User: The target is the phosphocarrier protein HPr: MIIVRHKVGLHARPAAMFVKTAIKYTSQITVENLCNQSEPVNAKSILGILSSGVEMNHQIQITAEGEDEEEAVAALCELIETNFGEAH

The starting nanobody, numbered sequentially, is: EVQVVESGGGLVQPGGSLRLSCAASGFSFGSRLLYLGWYRQAPGNQHERVAIIDRGGSTLYPDSVKGRFTISRDNAKNTGYLQMNSLKSEDTAVYYCAARIRGDIGKKYWGQGTQVTVSS

The predicted pose of the binder on its target:
């Protein structure tokens, strides 16, 4: 479980960067917004990510399954923790 | 076949306590469980998530139940629990457990629900 700290949550450019990172991996990847009642969404679908309604300070669950699952989770968590490159 | 079954619901007075159980079959918590969650639905409302415990034992609660509800699991018994303390009338709902598992991460496996009624 990880907290999204970006001021627009997981929308616009952060959403695009998240999806762009997720599609690099062969694993099946889901995101679930734990702060609303939405269902898990496909992390490789921009429409899915936008529909999850992730806002600033929302907590999400990233889940991956496949050959590169550990790398996928690590990369997506790092993207969020570095605030989509805006802290660097 | 993967199943989860709730038990332990009932009628309780305000301020009372209940412990719900979620017994799993068709998979092992120790090998396949990604997370276990408890949800509730009152008439006319959407499901509300009231507790999650992930594979690593980290937990999450909404403010409405934080400090009153505790999720736990016992991998040896293949069973999850929800301890509900200081119950209020607004906690009245059907309570469901749901599991997400390796090998089918796009899906939640839902129980049939157990009724909890908090009334004097």
């Amino acid at each position: 479980m990880i907290i999204v700290r970006h001021k627009v949550g997981l929308h616009a450019r952060p959403a695009a960067m998240f999806v762009k990172t997720a599609i690099k991996y062969t694993s099946q990847i889901t995101v679930e917004n734990l702060c609303n009642q939405s269902e898990p969404v496909n992390a490789k679908s921009i429409l899915g990510i936008l529909s999850s309604g992730v806002e600033m300070n929302h907590q999400i669950q990233i889940t991956a399954e496949g050959e590169d699952e550990e790398e996928a989770v690590a990369a997506l968590c790092e993207l969020i923790e570095t605030n989509f490159g805006e802290a660097h | 076949e993967v199943q989860v079954v709730e038990s332990g619901g009932g009628l309780v007075q305000p301020g009372g306590s209940l412990r719900l159980s979620c017994a799993a079959s068709g998979f092992s918590f120790g090998s396949r469980l990604l997370y276990l969650g408890w949800y509730r639905q009152a008439p006319g409302n959407q499901h509300e998530r009231v507790a999650i415990i992930d594979r690593g034992g980290s937990t999450l609660y909404p403010d409405s139940v934080k400090g009153r509800f505790t999720i736990s699991r016992d991998n040896a018994k293949n069973t999850g629990y929800l301890q509900m303390n200081s119950l209020k009338s607004e906690d009245t709902a059907v309570y469901y457990c749901a599991a997400r598992i390796r090998g089918d991460i796009g899906k939640k496996y839902w129980g049939q629900g157990t009724q909890v009624t908090v009334s004097s």

Expert: All structures and binding outcomes here are computed, not measured.

User: Does changing R to N at position 102, I to R at 105 and K to Y at 108 make the complex less stable?

Expert: Yes, its predicted stability falls sharply. In the starting CDR3, R102 and K108 form salt bridges with target glutamates, while I105 rests on the target's Q28, T30, T63, A64 and E65. This design has no reliable pose, so the cause is unclear. The start remains the template.

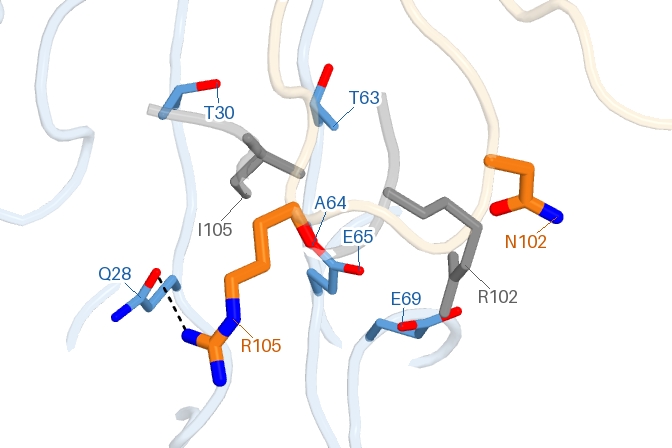
I to R at 105 and R to N at 102 near T63 and E69, with old side chains gray, new ones orange and target residues blue. Here and below, any dashes link polar atoms that lie close in one sampled model; the text follows the consensus of the predictions, so the two can differ.

User: Keep, cut or indifferent: Y to R at position 35, I to K at 105 and G to H at 106?

Expert: Cut; predicted binding is far worse. Y35 in CDR1 normally hydrogen-bonds to target E32, and G106 grazes target Q28. The new side chains cannot be placed confidently, though burying a charge where I105 sits could be costly.

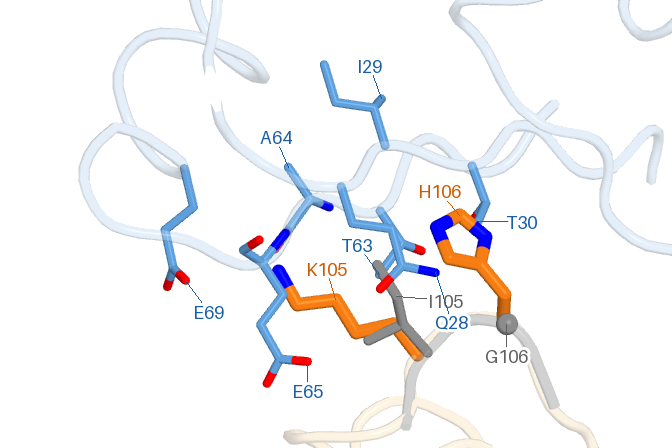
I to K at 105 and G to H at 106, overlaid on the template's pose near target Q28 and T30.

User: Is a design with L to N at position 60, I to S at 105 and K to N at 108 worse than the template?

Expert: Yes, it is modelled as much worse, with no dependable pose. L60 in CDR2 normally lies against the target's M1, L34 and Q59. Small polar residues probably sacrifice both packing and salt bridges, but no single substitution can be blamed.

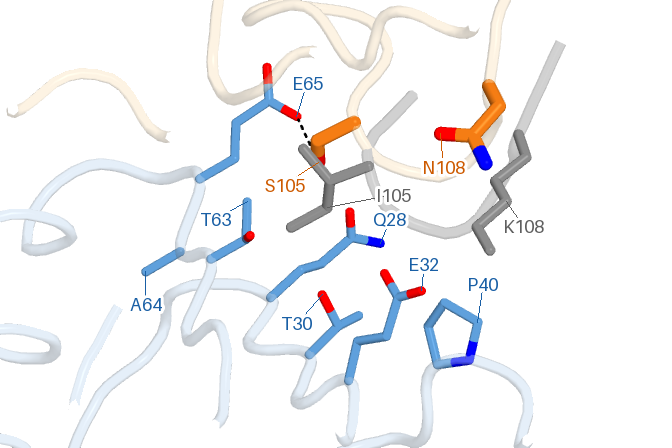
I to S at 105 and K to N at 108, near target T30, E32 and P40.

User: True or false: G to H at position 103 costs some binding.

Expert: False; predicted binding is about the same. This CDR3 residue hydrogen-bonds to target E65 through its backbone, which histidine also does, although binder R102 loses its salt bridge to target E69. The template keeps glycine.

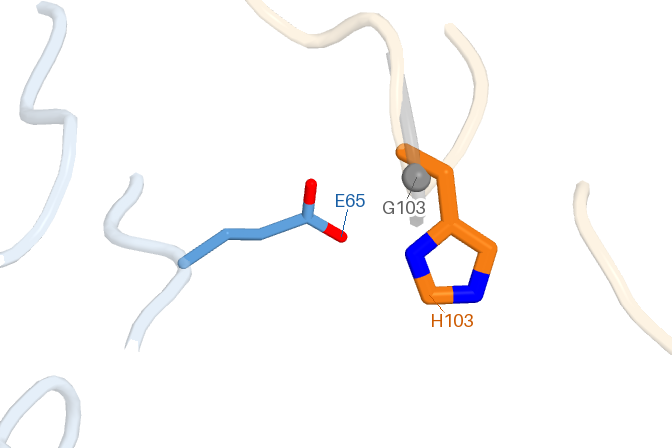
G to H at 103, beside target E65.

User: Does L to Y at position 34 of the binder destabilize the association?

Expert: No, it is predicted to become more stable. The CDR1 leucine only brushes target T63, whereas tyrosine packs against T63 and E65 and hydrogen-bonds to E65. Its longer reach and hydroxyl seem to suit this polar surface. Y34 joins the template.

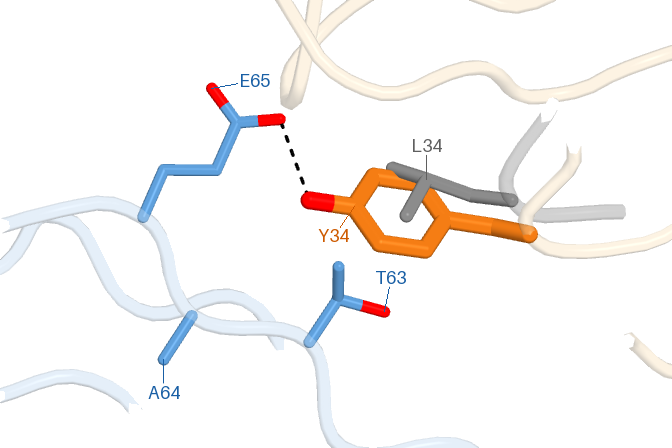
L to Y at 34, beside target T63 and E65.

User: What is your call on T to W at position 59, R to K at 102 and G to N at 103?

Expert: Cut; modelled binding worsens. K102 merely skims target E65, losing arginine's salt bridge to E69. N103 keeps the backbone bond, and W59, like threonine, hardly reaches target M1, which binder L60 stops touching. The salt bridge may not explain this, since the H103 design loses it harmlessly.

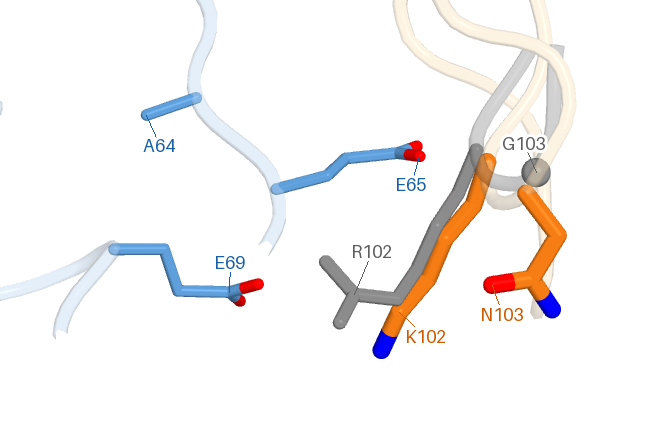
R to K at 102 and G to N at 103, near target E65 and E69.

User: Does R to K at position 100 give a worse binder than the template?

Expert: Yes, the prediction is worse. R100 in CDR3 hydrogen-bonds to target T30, pairs with E32 and lies against P40. Lysine only packs against target T63, and the binder's H47 and L60 lose contact with target Q37 and M1, respectively. Keeping the charge evidently does not preserve arginine's interactions.

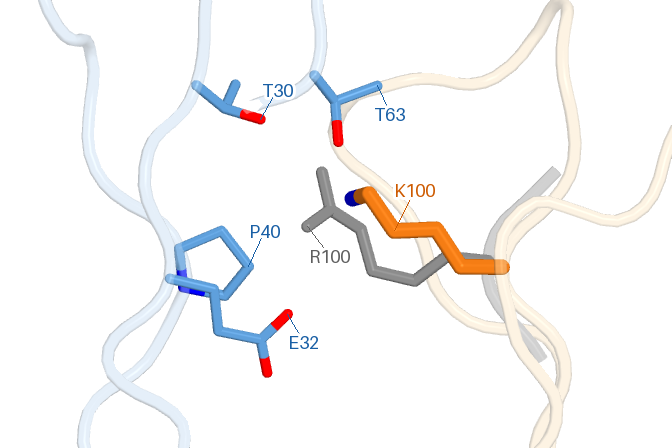
R to K at 100, among target T30, E32, P40 and T63.

User: True or false: Y to K at position 34, D to I at 54 and L to W at 60 together cost binding.

Expert: True, predicted binding drops. K34 trades tyrosine's contacts for a salt bridge to target E69 and a hydrogen bond to the A64 backbone. In CDR2, position 54 shifts from target M1 to Q61, while W60 holds target M1 and L34 but loses Q59. The new contacts apparently fail to compensate.

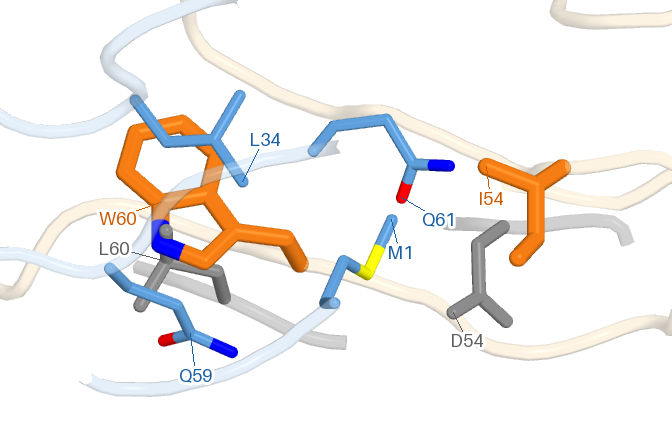
L to W at 60 and D to I at 54, near target M1, L34, Q59 and Q61.

User: Is the complex less stable with Y to N at position 34, G to K at 103 and I to N at 105?

Expert: Yes, far less by prediction, and no trustworthy pose emerges. Y34 and I105 both cover target T63 and E65, so swapping in asparagines plausibly strips that patch of its packing.

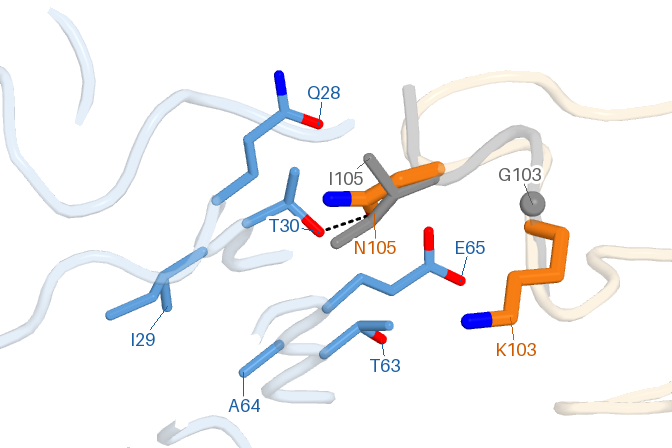
I to N at 105 and G to K at 103, near target Q28, T63 and E65.

User: Keep or cut Y to F at position 35?

Expert: Cut; computed binding weakens. Phenylalanine settles against target Q61 instead of E32 and lacks the hydroxyl that bonds to E32, suggesting that this hydrogen bond matters.

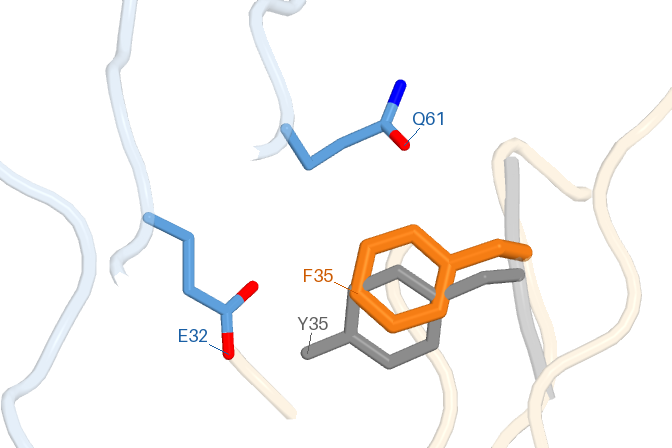
Y to F at 35, near target E32 and Q61.

User: Is binding worse with Y to A at position 35, S to E at 58 and R to D at 100?

Expert: Yes, it is expected to be worse. A35 makes no steady contact, and D100 puts a negative charge beside target E32, which thus loses both Y35 and R100 as partners. That may outweigh gains in CDR2, where E58 meets target M1 more fully than serine and D54 bonds to M1's backbone.

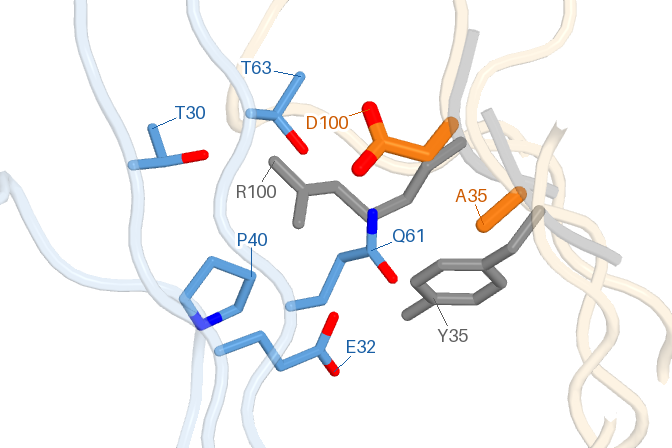
R to D at 100 and Y to A at 35, near target T30, E32 and P40.

User: True or false: S to K at position 58, L to F at 60 and R to K at 100 sacrifice binding.

Expert: False; the design gains predicted binding and becomes the template. K58 packs against target M1, which serine only grazes, and F60 adds target C35 to leucine's contacts. K100 again moves to target T63. Binder Q46 picks up target Q37, while Y34 releases target E65. Since K100 alone hurts, the gain probably involves K58, F60 or both.

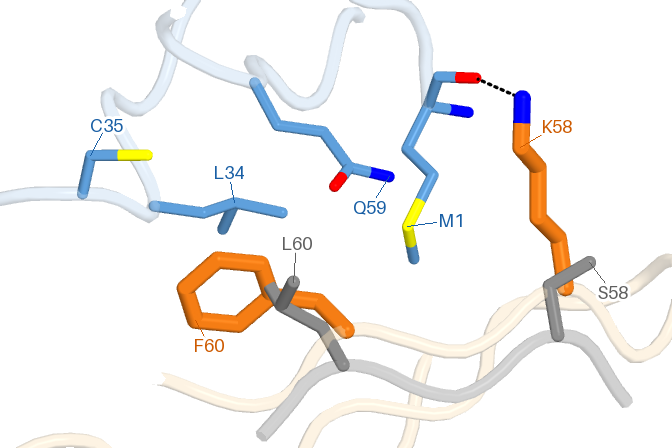
L to F at 60 and S to K at 58, near target M1, L34, C35 and Q59.

User: Does I to P at position 105 loosen the association?

Expert: Yes, modelled stability declines. Proline retains target Q28 but gives up T30, T63, A64 and E65. Its compact ring seems unable to span these strands as isoleucine does.

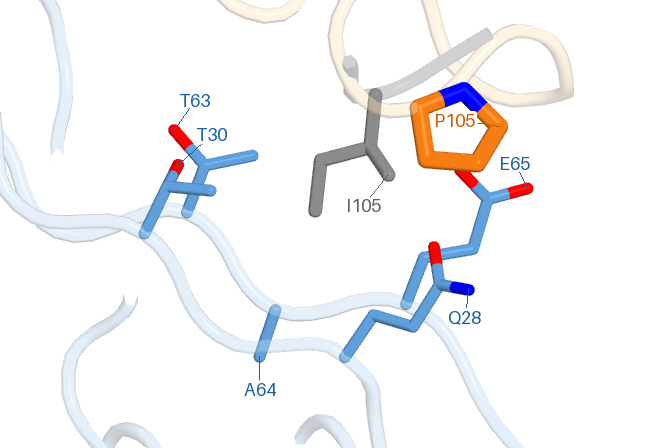
I to P at 105, near target Q28, T30, T63, A64 and E65.

User: Give me a call on F to V at position 60.

Expert: Cut; predicted binding worsens greatly. Valine still touches target M1, L34 and Q59 but misses C35, and binder Q46 loses target Q37, though Y34 regains target E65. A ring probably fills this largely hydrophobic patch better, but the contacts hardly explain so large a drop.

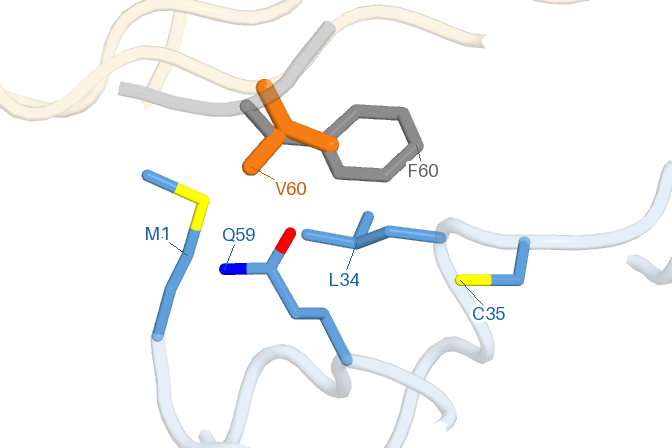
F to V at 60, near target M1, L34, C35 and Q59.

User: Is the design with Y to N at position 34 worse than the template?

Expert: Yes, it is predicted to bind less well. Tyrosine rests on target T63, while asparagine, presumably too short, only skims T63 and E65. Binder K100 also loses its contact with T63.

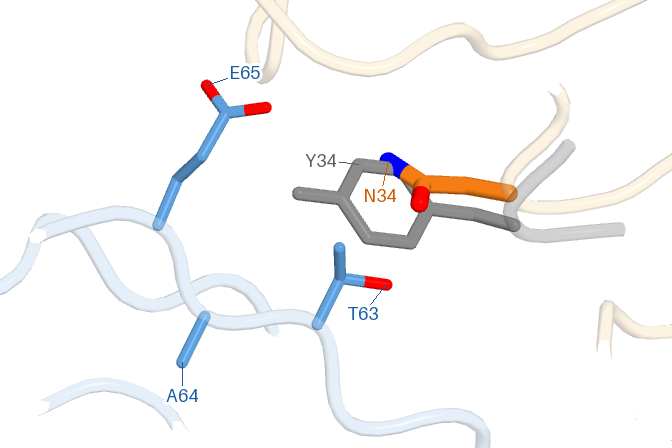
Y to N at 34, beside target T63 and E65.

User: True or false: K to E at position 100 costs binding.

Expert: False; predicted binding improves, and E100 enters the template. It gives up lysine's packing on target T63 and sits near the like-charged E32, so its own contacts do not explain the gain. The benefit may be indirect: binder Y34 recovers its packing and hydrogen bond with target E65, and R102 now packs there too.

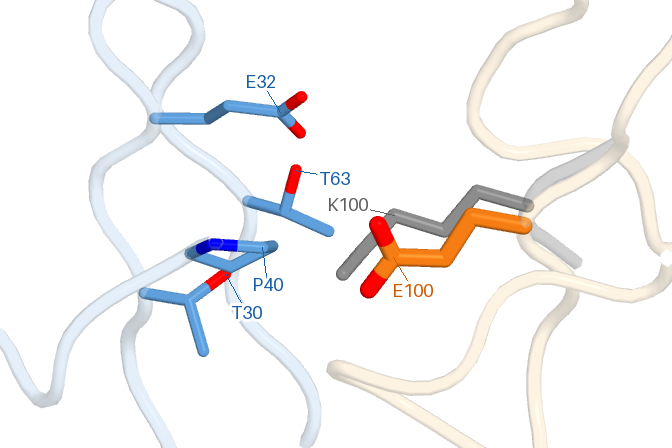
K to E at 100, among target T30, E32, P40 and T63.

User: Which design is best overall?

Expert: The one carrying Y34, K58, F60 and E100: EVQVVESGGGLVQPGGSLRLSCAASGFSFGSRLYYLGWYRQAPGNQHERVAIIDRGGKTFYPDSVKGRFTISRDNAKNTGYLQMNSLKSEDTAVYYCAAEIRGDIGKKYWGQGTQVTVSS

It is predicted to bind far better than the start, with moderate confidence in its interface.

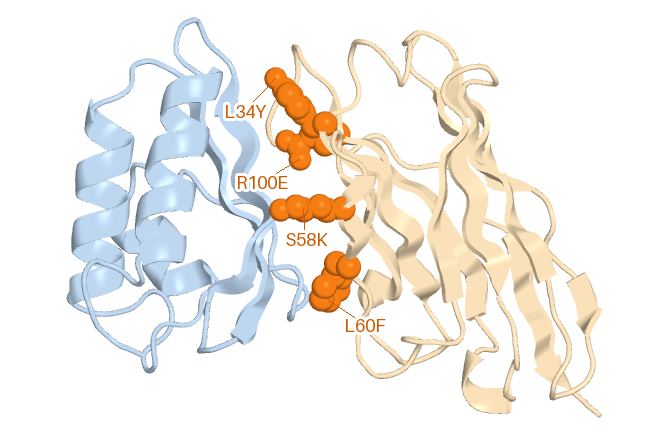
The final complex, with the target pale blue, the binder pale orange and substituted side chains as orange spheres.

User: What does this target want from a binder?

Expert: The predictions favor isoleucine at 105 across the target's strands, tyrosine at 34 against target T63 and E65, and phenylalanine at 60 on the patch around target M1, L34 and C35. K58 packs alongside, though its own contribution is never isolated.

They also favor polar partners for the target's glutamates: Y35's hydroxyl, framework R49 and K108 for E32, R102 for E69, and the backbone at 103 for E65. Charge matching alone is a poor guide, since glutamate beats lysine at 100. The predictions argue against shrinking 34 or 60, removing the hydroxyl at 35, or putting proline at 105. Polar or charged residues at 105 also look unfavorable, although they appear only alongside other substitutions.